# Stepwise mutation of a minibinder against a putative chloride channel protein

The target was a putative chloride channel protein from Flavobacteriaceae.

Target sequence: MFVPLMLVAAISFAITKYYISHSIYTLKLAQRGELITHDKDKNVLMMLEIDKVVETNFIILKPEMKLREVLENAVAKSSRNHFPVVNKNDEFLGVIRLDDIRHMMFNTELYDKVDVQSLMHADAGIINYEEDTMNSIMEKFKTSGAWNLPVIKHGKYYGYISKSKLLTAYRRQLINVTH

Starting binder sequence: EIYKIINQMSESELKKIAKELIKIAEKLAKKKGDKEDEEEVKEIKKLVDKGKNLKKVIFILLMFIEEVMFSDN

Here is the predicted structure of the unmutated complex.
Amino acid sequence: MFVPLMLVAAISFAITKYYISHSIYTLKLAQRGELITHDKDKNVLMMLEIDKVVETNFIILKPEMKLREVLENAVAKSSRNHFPVVNKNDEFLGVIRLDDIRHMMFNTELYDKVDVQSLMHADAGIINYEEDTMNSIMEKFKTSGAWNLPVIKHGKYYGYISKSKLLTAYRRQLINVTH
Amino acid sequence: EIYKIINQMSESELKKIAKELIKIAEKLAKKKGDKEDEEEVKEIKKLVDKGKNLKKVIFILLMFIEEVMFSDN
């Protein structure tokens, strides 16, 4: 049996497990998140514009806001699952994810006791708008394991880049330049 | 590892793998119901049918499958 036939079988087996258990296939792909960093395709990634993949449609929170305000003014009014926390000087402080508050959102005793500062988390990395290239951004996603990273421009919060949107943009650019 | 195996394969073998991967990609796109993903798969299928740059086409297919599977998690 040739090695190429073993590869076809391995890929088919991993995809077939998708309906029963996708964890093994997903884990192998996640561990090999190097698919995007193939040497021959790095130039295509460098041609992507950061502004094309930056998302800015998030409701921004202040650290002094109480849980009540977060629920009424951000969670109830947004379809997004991320809420950036920014101080008075527009400096990025952290993020609150919907998953971080889901378990407490109906506990009304906490509404005026818990604030954004106590709930927020630091991201695993920061994208520098002026210094990072698309290649270094992808390396930051790879090394951090994060699915979303904040973009800082001139020391201030600029937006978020999702790994999913970045990979989609890159993949579609590869399709356009492939003959 | 995967890249080493793909780089050693003949064009005949690469085409067979690309055809299997495109079937998987079509099924995943339909299950998710995302119209943009379905259109993207149609464009990738055109590349498979041309038979050029099959190593890159397989890379594109693997990226697509990985993204859709992560989105479902």
């Amino acid at each position: 049996m040739f090695v190429p036939l073993m590869l076809v079988a391995a890929i088919s087996f991993a995809i077939t497990k998708y309906y029963i258990s996708h964890s093994i296939y997903t884990l192998k792909l996640a561990q090999r998140g190097e698919l995007i960093t193939h040497d021959k395709d790095k130039n295509v990634l460098m041609m992507l514009e950061i502004d094309k993949v930056v998302e800015t449609n998030f409701i921004i929170l202040k650290p002094e806001m109480k849980l009540r305000e977060v629920l009424e003014n951000a969670v109830a009014k947004s379809s997004r699952n991320h809420f950036p926390v920014v101080n008075k000087n527009d400096e990025f402080l952290g993020v609150i994810r919907l998953d971080d508050i889901r378990h407490m959102m109906f506990n009304t005793e906490l509404y005026d006791k818990v604030d954004v500062q106590s709930l927020m988390h630091a991201d695993a990395g920061i994208i520098n708008y002026e210094e990072d290239t698309m290649n270094s951004i992808m390396e930051k996603f790879k090394t951090s394991g994060a699915w979303n990273l904040p973009v800082i421009k001139h020391g201030k919060y600029y937006g978020y880049i999702s790994k999913s949107k970045l990979l989609t943009a890159y993949r579609r650019q590869l399709i356009n330049v492939t003959h | 590892e995967i890249y080493k195996i793909i780089n050693q394969m003949s064009e005949s073998e690469l085409k067979k793998i690309a055809k299997e991967l495109i079937k998987i990609a079509e099924k995943l796109a339909k299950k998710k119901g995302d119209k943009e993903d379905e259109e993207e798969v149609k464009e990738i299928k055109k590349l498979v049918d041309k038979g050029k740059n099959l190593k890159k086409v397989i890379f594109i297919l693997l990226m697509f499958i990985e993204e859709v599977m992560f989105s479902d998690n």

All structures were computer models, and the effects on binding were predicted from them rather than measured.

## Step 1: p.Glu40Lys, p.Leu47Asn, p.Glu67Asn

These three binder mutations lowered predicted affinity relative to the starting design, which remained the running best. In binder helix 3, Glu40 had formed salt bridges with target Arg171 and Arg172, and Leu47 had rested against target Thr178. In helix 4, Glu67 had hydrogen-bonded to target Ser164. The variant could not be placed reliably. Repulsion between the new lysine and the arginines was a plausible cause, but was not tested alone.

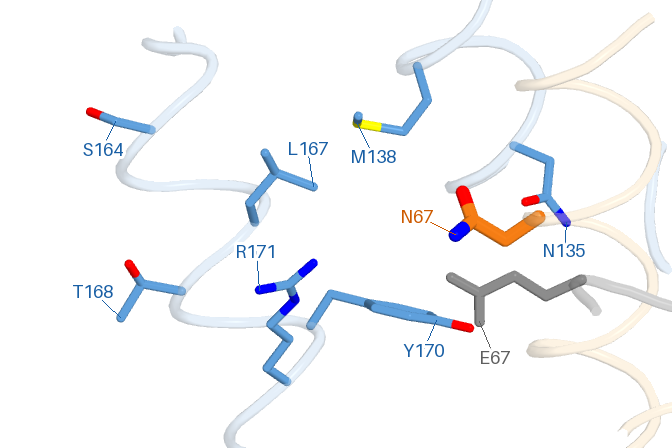
The p.Glu67Asn site, with the old side chain in gray, the new one in orange, and target residues including Ser164 and Arg171 in blue. The close-ups each come from a single predicted structure, whose polar contacts are dashed; the text counts only contacts that most of the models share.

## Step 2: p.Glu67Thr, p.Ser71Tyr

The calculation favored this pair, which was carried forward. The binder shifted, and its residue 67 exchanged a hydrogen bond to target Ser164 for one to Arg171, while also packing against target Leu167. Threonine, with both a hydroxyl and a methyl group, may have suited this partly polar, partly hydrophobic patch. In the binder's terminal loop, Tyr71 only grazed target Ser164, as the serine had.

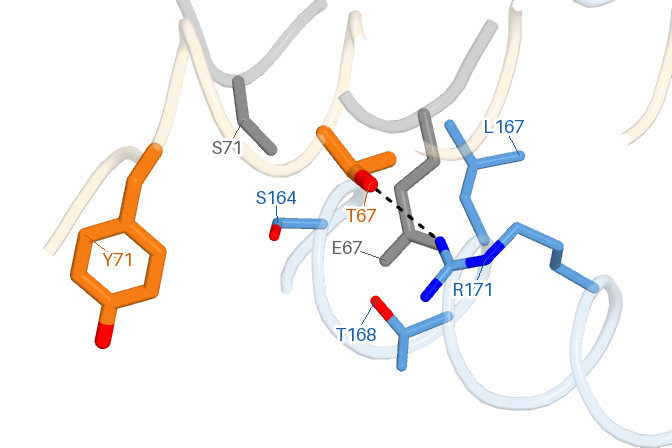
The mutations p.Glu67Thr and p.Ser71Tyr with target Ser164, Leu167, Thr168 and Arg171.

## Step 3: p.Asp37Trp, p.Leu62Val, p.Glu66Leu

Predicted affinity was lower than for the running best, and the mutations were dropped. Asp37 in binder helix 3 had paired with target Arg172, and Glu66 in helix 4 had hydrogen-bonded to target Thr26; Leu62 had no consistent partner. No dependable binding arrangement emerged. The hydrophobic replacements could not reproduce the interactions of the two carboxylates, which may have contributed.

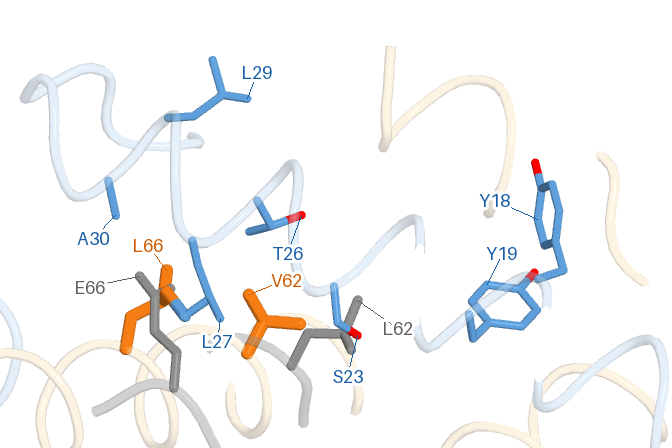
The mutations p.Glu66Leu and p.Leu62Val with target residues including Ser23, Thr26 and Leu27.

## Step 4: p.Glu43Gln, p.Lys50Gln, p.Ile65Phe

This combination was disfavored by the calculation and discarded. Positions 43 and 50 of binder helix 3 stayed in marginal contact with target Ile175 and His179, respectively. The binder moved, bringing Phe65 of helix 4 against target Ile15 and its own Ile5 against target Leu7. These added hydrophobic contacts did not explain the decline.

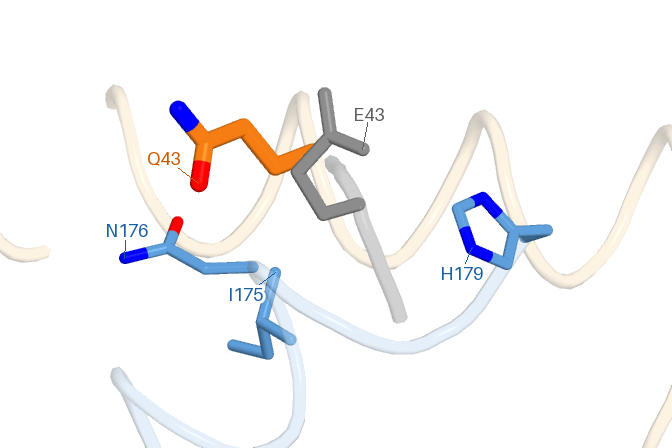
The p.Glu43Gln site with target Ile175, Asn176 and His179.

## Step 5: p.Asp37Glu, p.Leu61Met, p.Glu66Asp

Predicted affinity was essentially unchanged, so the running best stood. Binder residue 37 kept its charge but lost the salt bridge to target Arg172. Asp66 lay against target Ser23 instead of bonding to Thr26, and residue 61 in helix 4 remained unengaged. As the binder shifted, its Thr67 also left target Leu167. The contacts did not show why these losses were tolerated.

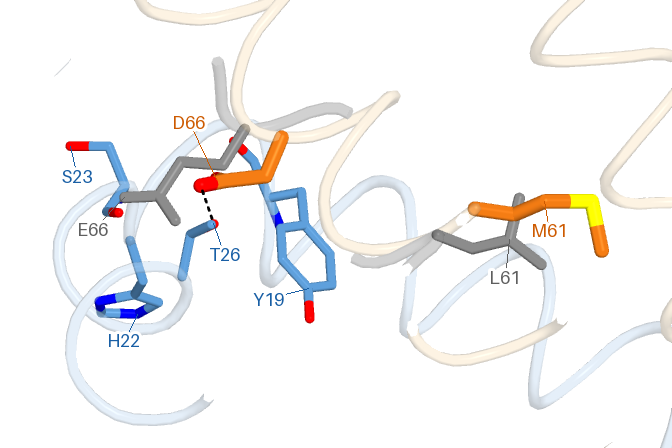
The mutations p.Glu66Asp and p.Leu61Met with target Tyr19, His22, Ser23 and Thr26.

## Step 6: p.Ile17Trp, p.Lys56Arg

With these mutations predicted affinity was higher, giving a new running best. Arg56 in binder helix 4 kept the lysine's salt bridge to target Asp41 and its packing against target Thr178, and added a hydrogen bond to that threonine. Arginine's broad guanidinium group may have helped it serve both partners. However, binder residue 17 in helix 2 also lost contact with target Tyr18, and a shift let binder Asn73 hydrogen-bond to target Arg80 and Asn81, so the gain could not be assigned to one change.

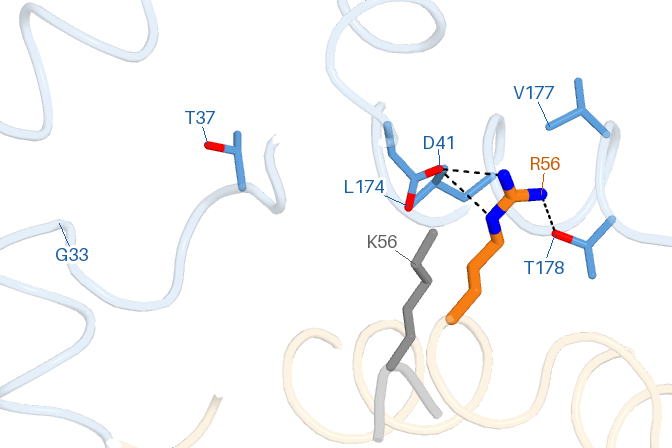
The p.Lys56Arg site with target residues including Asp41, Leu174 and Thr178.

## Step 7: p.Lys19Gln, p.Glu66Val, p.Asp72Pro

The calculation showed no clear preference, and the set was not adopted. Binder residue 19 in helix 2 had no stable contact in either form. Val66 settled against target Ala30, replacing glancing contacts, and loop residue Pro72 lay against target Trp147 as the aspartate had. In the altered pose, new packing by binder Ile2, Ile5 and Lys16 may have offset the hydrogen bonds that binder Asn73 lost with target Ser79 and Arg80.

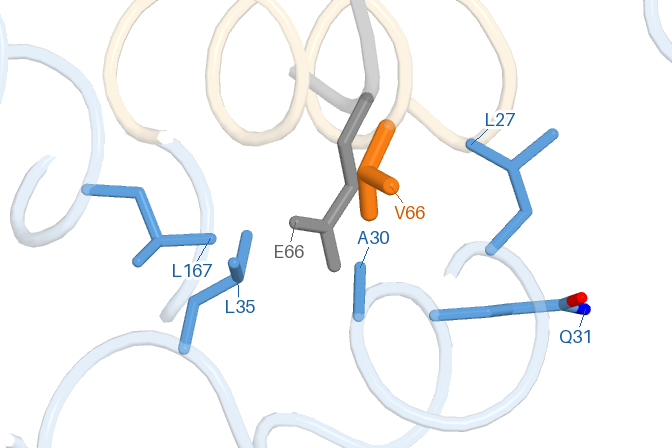
The p.Glu66Val site with target residues including Leu27, Ala30 and Leu35.

## Step 8: p.Met9Leu, p.Arg56Leu, p.Asn73Trp

The variant was strongly disfavored by the calculation and rejected. Its position on the target was uncertain, but leucine could not supply the salt bridge and hydrogen bond that binder Arg56 had made to target Asp41 and Thr178. A bulky tryptophan may also have disturbed the bonds between the binder's last residue and target Ser79, Arg80 and Asn81. Met9, in a binder loop, had no regular contact to lose.

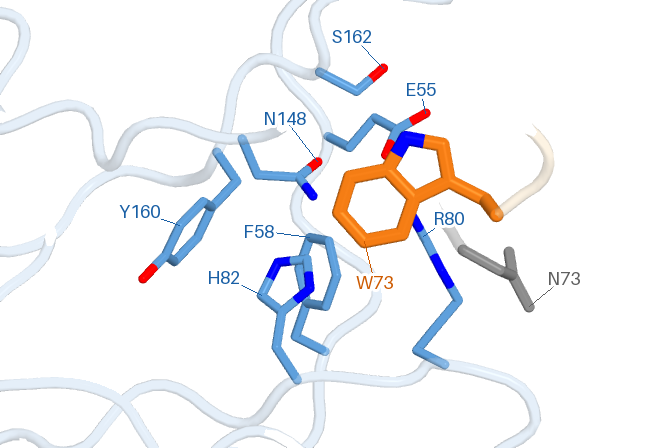
The p.Asn73Trp site, with the variant overlaid on the earlier pose, and target residues including Arg80, His82 and Asn148.

## Step 9: p.Lys16Gln, p.Thr67Gln, p.Asp72Pro

Predicted affinity rose, and all three mutations entered the running best. Binder Gln67 gave up the threonine's packing against target Leu167 but hydrogen-bonded to target Ser164, including its backbone, and to Thr168 and Arg171. Its greater reach and an amide that both donates and accepts hydrogen bonds probably allowed this network.

The shifted binder also seated Tyr71 against target Trp147, Ser164 and Leu167, while its Phe70 and Asn73 lost contacts. Binder residue 16 in helix 2 remained unengaged, and Pro72, already seen in the neutral step 7, stayed on target Trp147. Gln67 was thus the likeliest contributor, although it was not isolated.

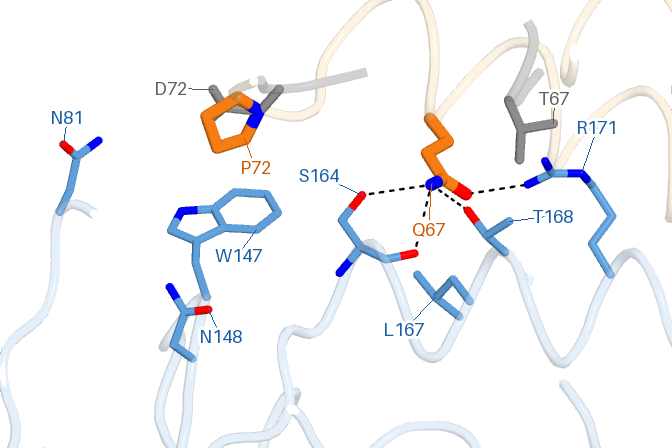
The mutations p.Thr67Gln and p.Asp72Pro with target residues including Trp147, Ser164, Thr168 and Arg171.

## Step 10: p.Trp17Met, p.Tyr71Gly

This pair gave much lower predicted affinity and was discarded. Binder Tyr71 had nestled among target Trp147, Lys163, Ser164 and Leu167; glycine, lacking a side chain, kept none of these contacts, and the pose changed. Binder residue 17 only brushed the target before and after, so loss of the aromatic ring seemed the more probable cause.

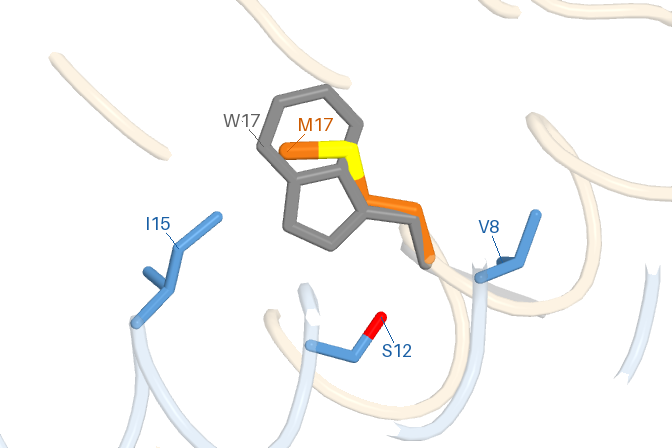
The p.Trp17Met site, with the old binder overlaid on the new pose, and target Val8, Ser12 and Ile15.

## Step 11: p.Trp17Leu, p.Gln67Glu, p.Pro72His

The calculation heavily disfavored these mutations, and none was kept. In the repositioned binder, Glu67 still bonded to target Ser164, but no longer to its backbone or to Thr168 and Arg171. Glutamate resembles glutamine in shape, yet its charged side chain cannot donate hydrogen bonds, which may have undone the network. Binder residues 72 and 66 also lost their packing against target Trp147 and Ala30, respectively, while Leu17 remained peripheral.

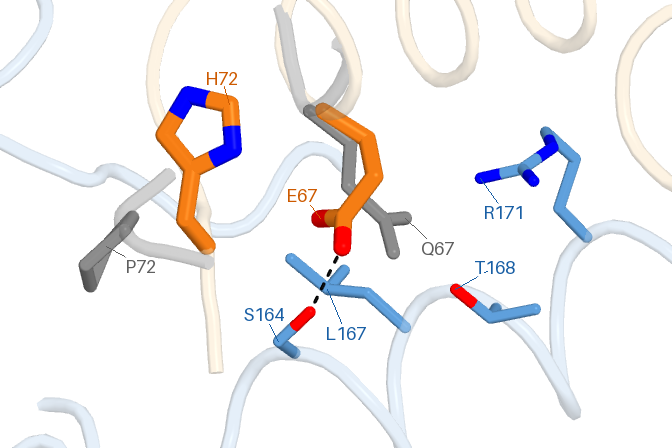
The mutations p.Gln67Glu and p.Pro72His, with the old binder overlaid on the new pose, and target Ser164, Leu167, Thr168 and Arg171.

## Step 12: p.Met9Tyr, p.Ile65Ser

Predicted affinity stayed about level, leaving the running best in place. Binder Tyr9 gained a hydrogen bond to target His22, whereas the methionine had only skimmed target Tyr19. Binder residue 65 traded a faint contact with target Thr26 for one with Leu27. The new bond may have added little because hydrogen bonds at an interface edge compete with water.

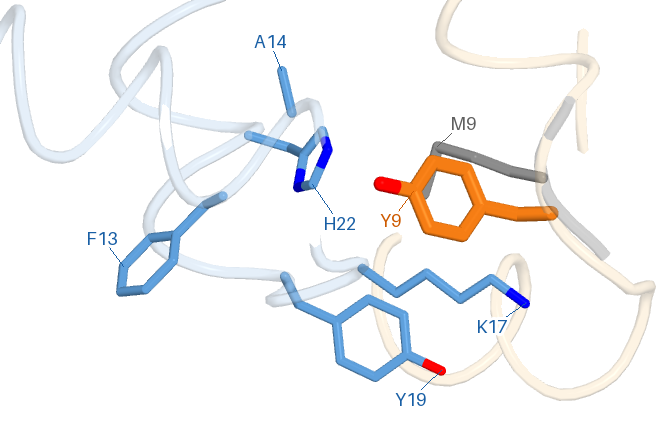
The p.Met9Tyr site with target residues including Tyr19 and His22.

## Step 13: p.Asn7Trp, p.Met69Val

Lower predicted affinity ruled this pair out. Asn7 in binder helix 1 and Met69 in helix 4 had lightly touched target Lys40 and Leu27, respectively, and neither replacement held a contact. The binder moved, gaining packing against target Val8, Ile15 and Thr16 while its Glu66 left target Ala30. The small local losses offered no clear explanation.

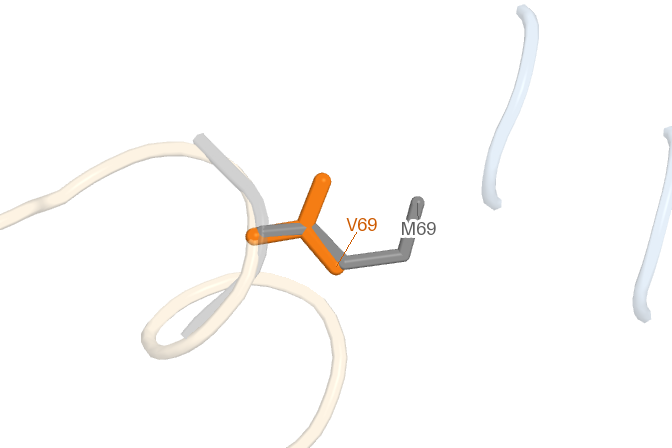
The p.Met69Val site, with the old binder overlaid on the new pose and no target residue near enough to be drawn.

## Step 14: p.Phe70Thr, p.Tyr71Ile

The two mutations were disfavored by the calculation and not retained. Phe70 at the end of binder helix 4 had leaned on target Gln31, whereas Thr70 scarcely reached target Trp147. Ile71 kept none of the tyrosine's contacts, and binder Pro72 came away from target Trp147 as the pose changed. Together with step 10, this suggested that position 71 benefited from a broad aromatic side chain rather than hydrophobicity alone.

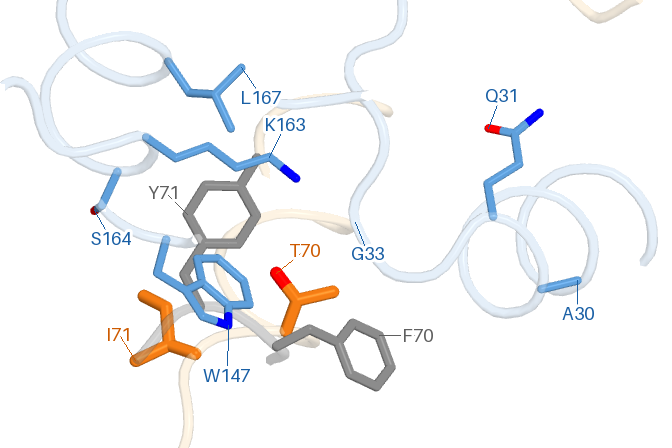
The mutations p.Tyr71Ile and p.Phe70Thr with target residues including Gln31, Trp147, Lys163 and Leu167.

## Step 15: p.Trp17Phe, p.Phe59Ile

The calculation neither favored nor disfavored this variant, and the running best was kept. Binder Phe17 had no lasting contact in place of the tryptophan's faint ones. In binder helix 4, Ile59 lost the phenylalanine's packing against target Leu174 and only grazed target Leu35 and Thr37. Binder Glu1 also approached the like-charged target Glu34. The ring at position 59 therefore appeared dispensable.

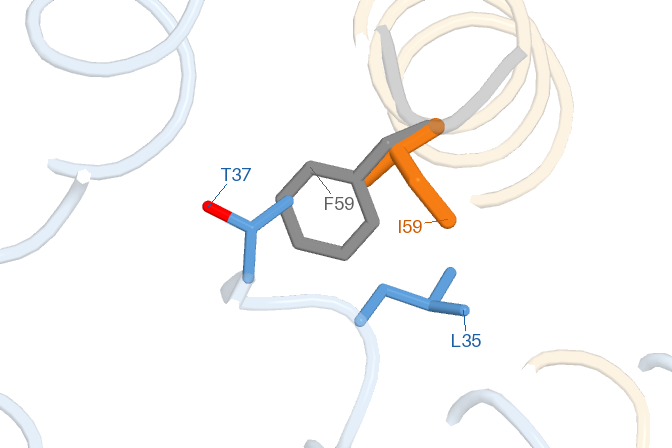
The p.Phe59Ile site, with the old binder overlaid on the new pose, and target Leu35 and Thr37.

## Step 16: p.Met63Glu, p.Phe64Trp, p.Glu66Lys

Predicted affinity fell sharply, and the set was rejected. Along binder helix 4, Met63 had packed against target Tyr170 and Arg171, Phe64 against target Arg171, and Glu66 against target Ala30. Modelling gave no trustworthy placement for the variant. Burying a charge at position 63 or crowding position 64 could have disrupted the central packing, but neither effect was separable from the charge reversal at 66.

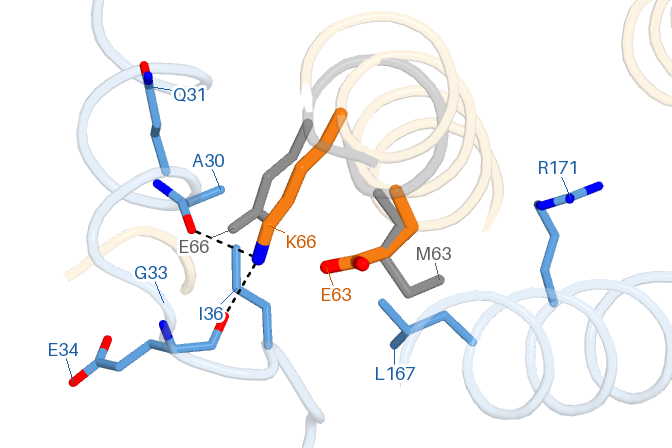
The mutations p.Glu66Lys and p.Met63Glu with target residues including Ala30, Glu34, Leu167 and Arg171.

## Step 17: p.Val57Ile, p.Phe59Ile

There was no appreciable change in predicted affinity, and the pair was not carried forward. In binder helix 4, the previously unengaged residue 57 just reached target Thr178, and residue 59 moved from target Leu174 to Leu29. The shift also took binder Glu66 from target Ala30 to Ser23. As in step 15, a smaller hydrophobic residue seemed acceptable at position 59.

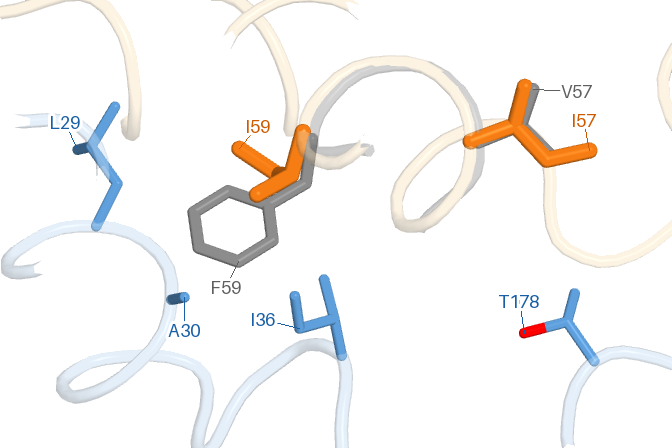
The mutations p.Phe59Ile and p.Val57Ile, with the old binder overlaid on the new pose, and target Leu29, Ala30, Ile36 and Thr178.

## Step 18: p.Glu36Lys, p.Glu66Tyr, p.Phe70Trp

The calculation disfavored this combination, so the running best stood. Binder Tyr66 packed against target Leu27, Ala30 and Gln31 and bonded to the Ala30 backbone, while Trp70 stayed on target Gln31. With the shift in pose, binder Gln67 gained contact with target Leu167, but binder Pro72 left target Trp147. In binder helix 3, Lys36 replaced a salt bridge to target Arg172 with a like charge. These losses may have outweighed the added packing.

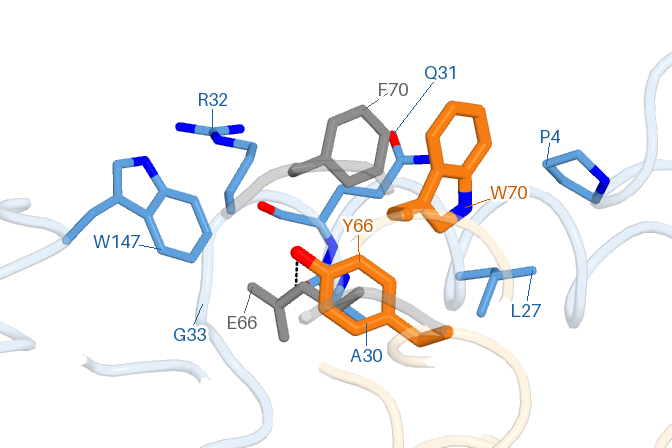
The mutations p.Glu66Tyr and p.Phe70Trp with target residues including Leu27, Ala30, Gln31 and Trp147.

## Final design

The best design overall came from step 9. Relative to the start, it carried p.Lys16Gln, p.Ile17Trp, p.Lys56Arg, p.Glu67Gln, p.Ser71Tyr and p.Asp72Pro. Its predicted affinity was far higher, and its interface was modelled with moderate confidence.

Final binder sequence: EIYKIINQMSESELKQWAKELIKIAEKLAKKKGDKEDEEEVKEIKKLVDKGKNLKRVIFILLMFIEQVMFYPN

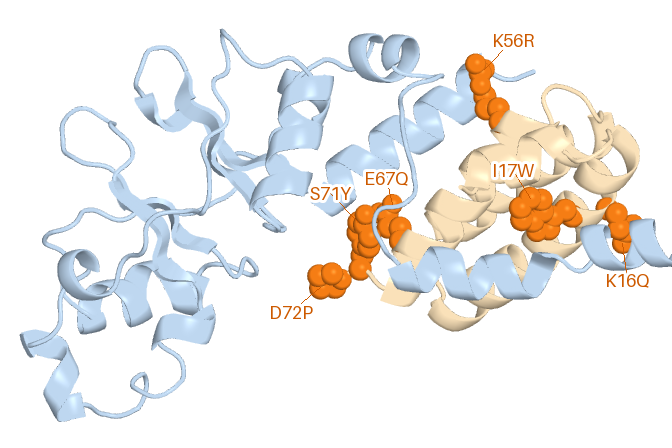
The final complex, with the target in pale blue, the binder in pale orange, and side chains that differ from the start as orange spheres.

## What the predictions favored against this target

Because mutations always came in groups, the preferences at single positions were inferred. The modelled interface centered on the target helix that includes Lys163 through Ile175. The predictions favored keeping a hydrophobic face against it, formed by binder Ile44, Ile60, Met63 and Phe64, with Leu47 on nearby target Thr178. They also favored acidic residues at binder positions 36, 37 and 40, opposite target Arg171 and Arg172, although one variant lost the salt bridge at 37 without penalty.

Around this core, the favored binder had arginine at 56 to link target Asp41 and Thr178, and glutamine at 67 to hydrogen-bond with target Ser164, Thr168 and Arg171. It also had an aromatic Tyr71 which, with Pro72, rested against target Trp147. Binder position 59 accepted phenylalanine or isoleucine.

The changes to avoid, according to the predictions, were lysine or a bulky aromatic in the binder's acidic cluster, charge or extra bulk at 63 and 64, leucine at 56, glutamate in place of Gln67, and loss of the ring at 71. Extra contacts with the target's N-terminal region were not enough to raise predicted affinity.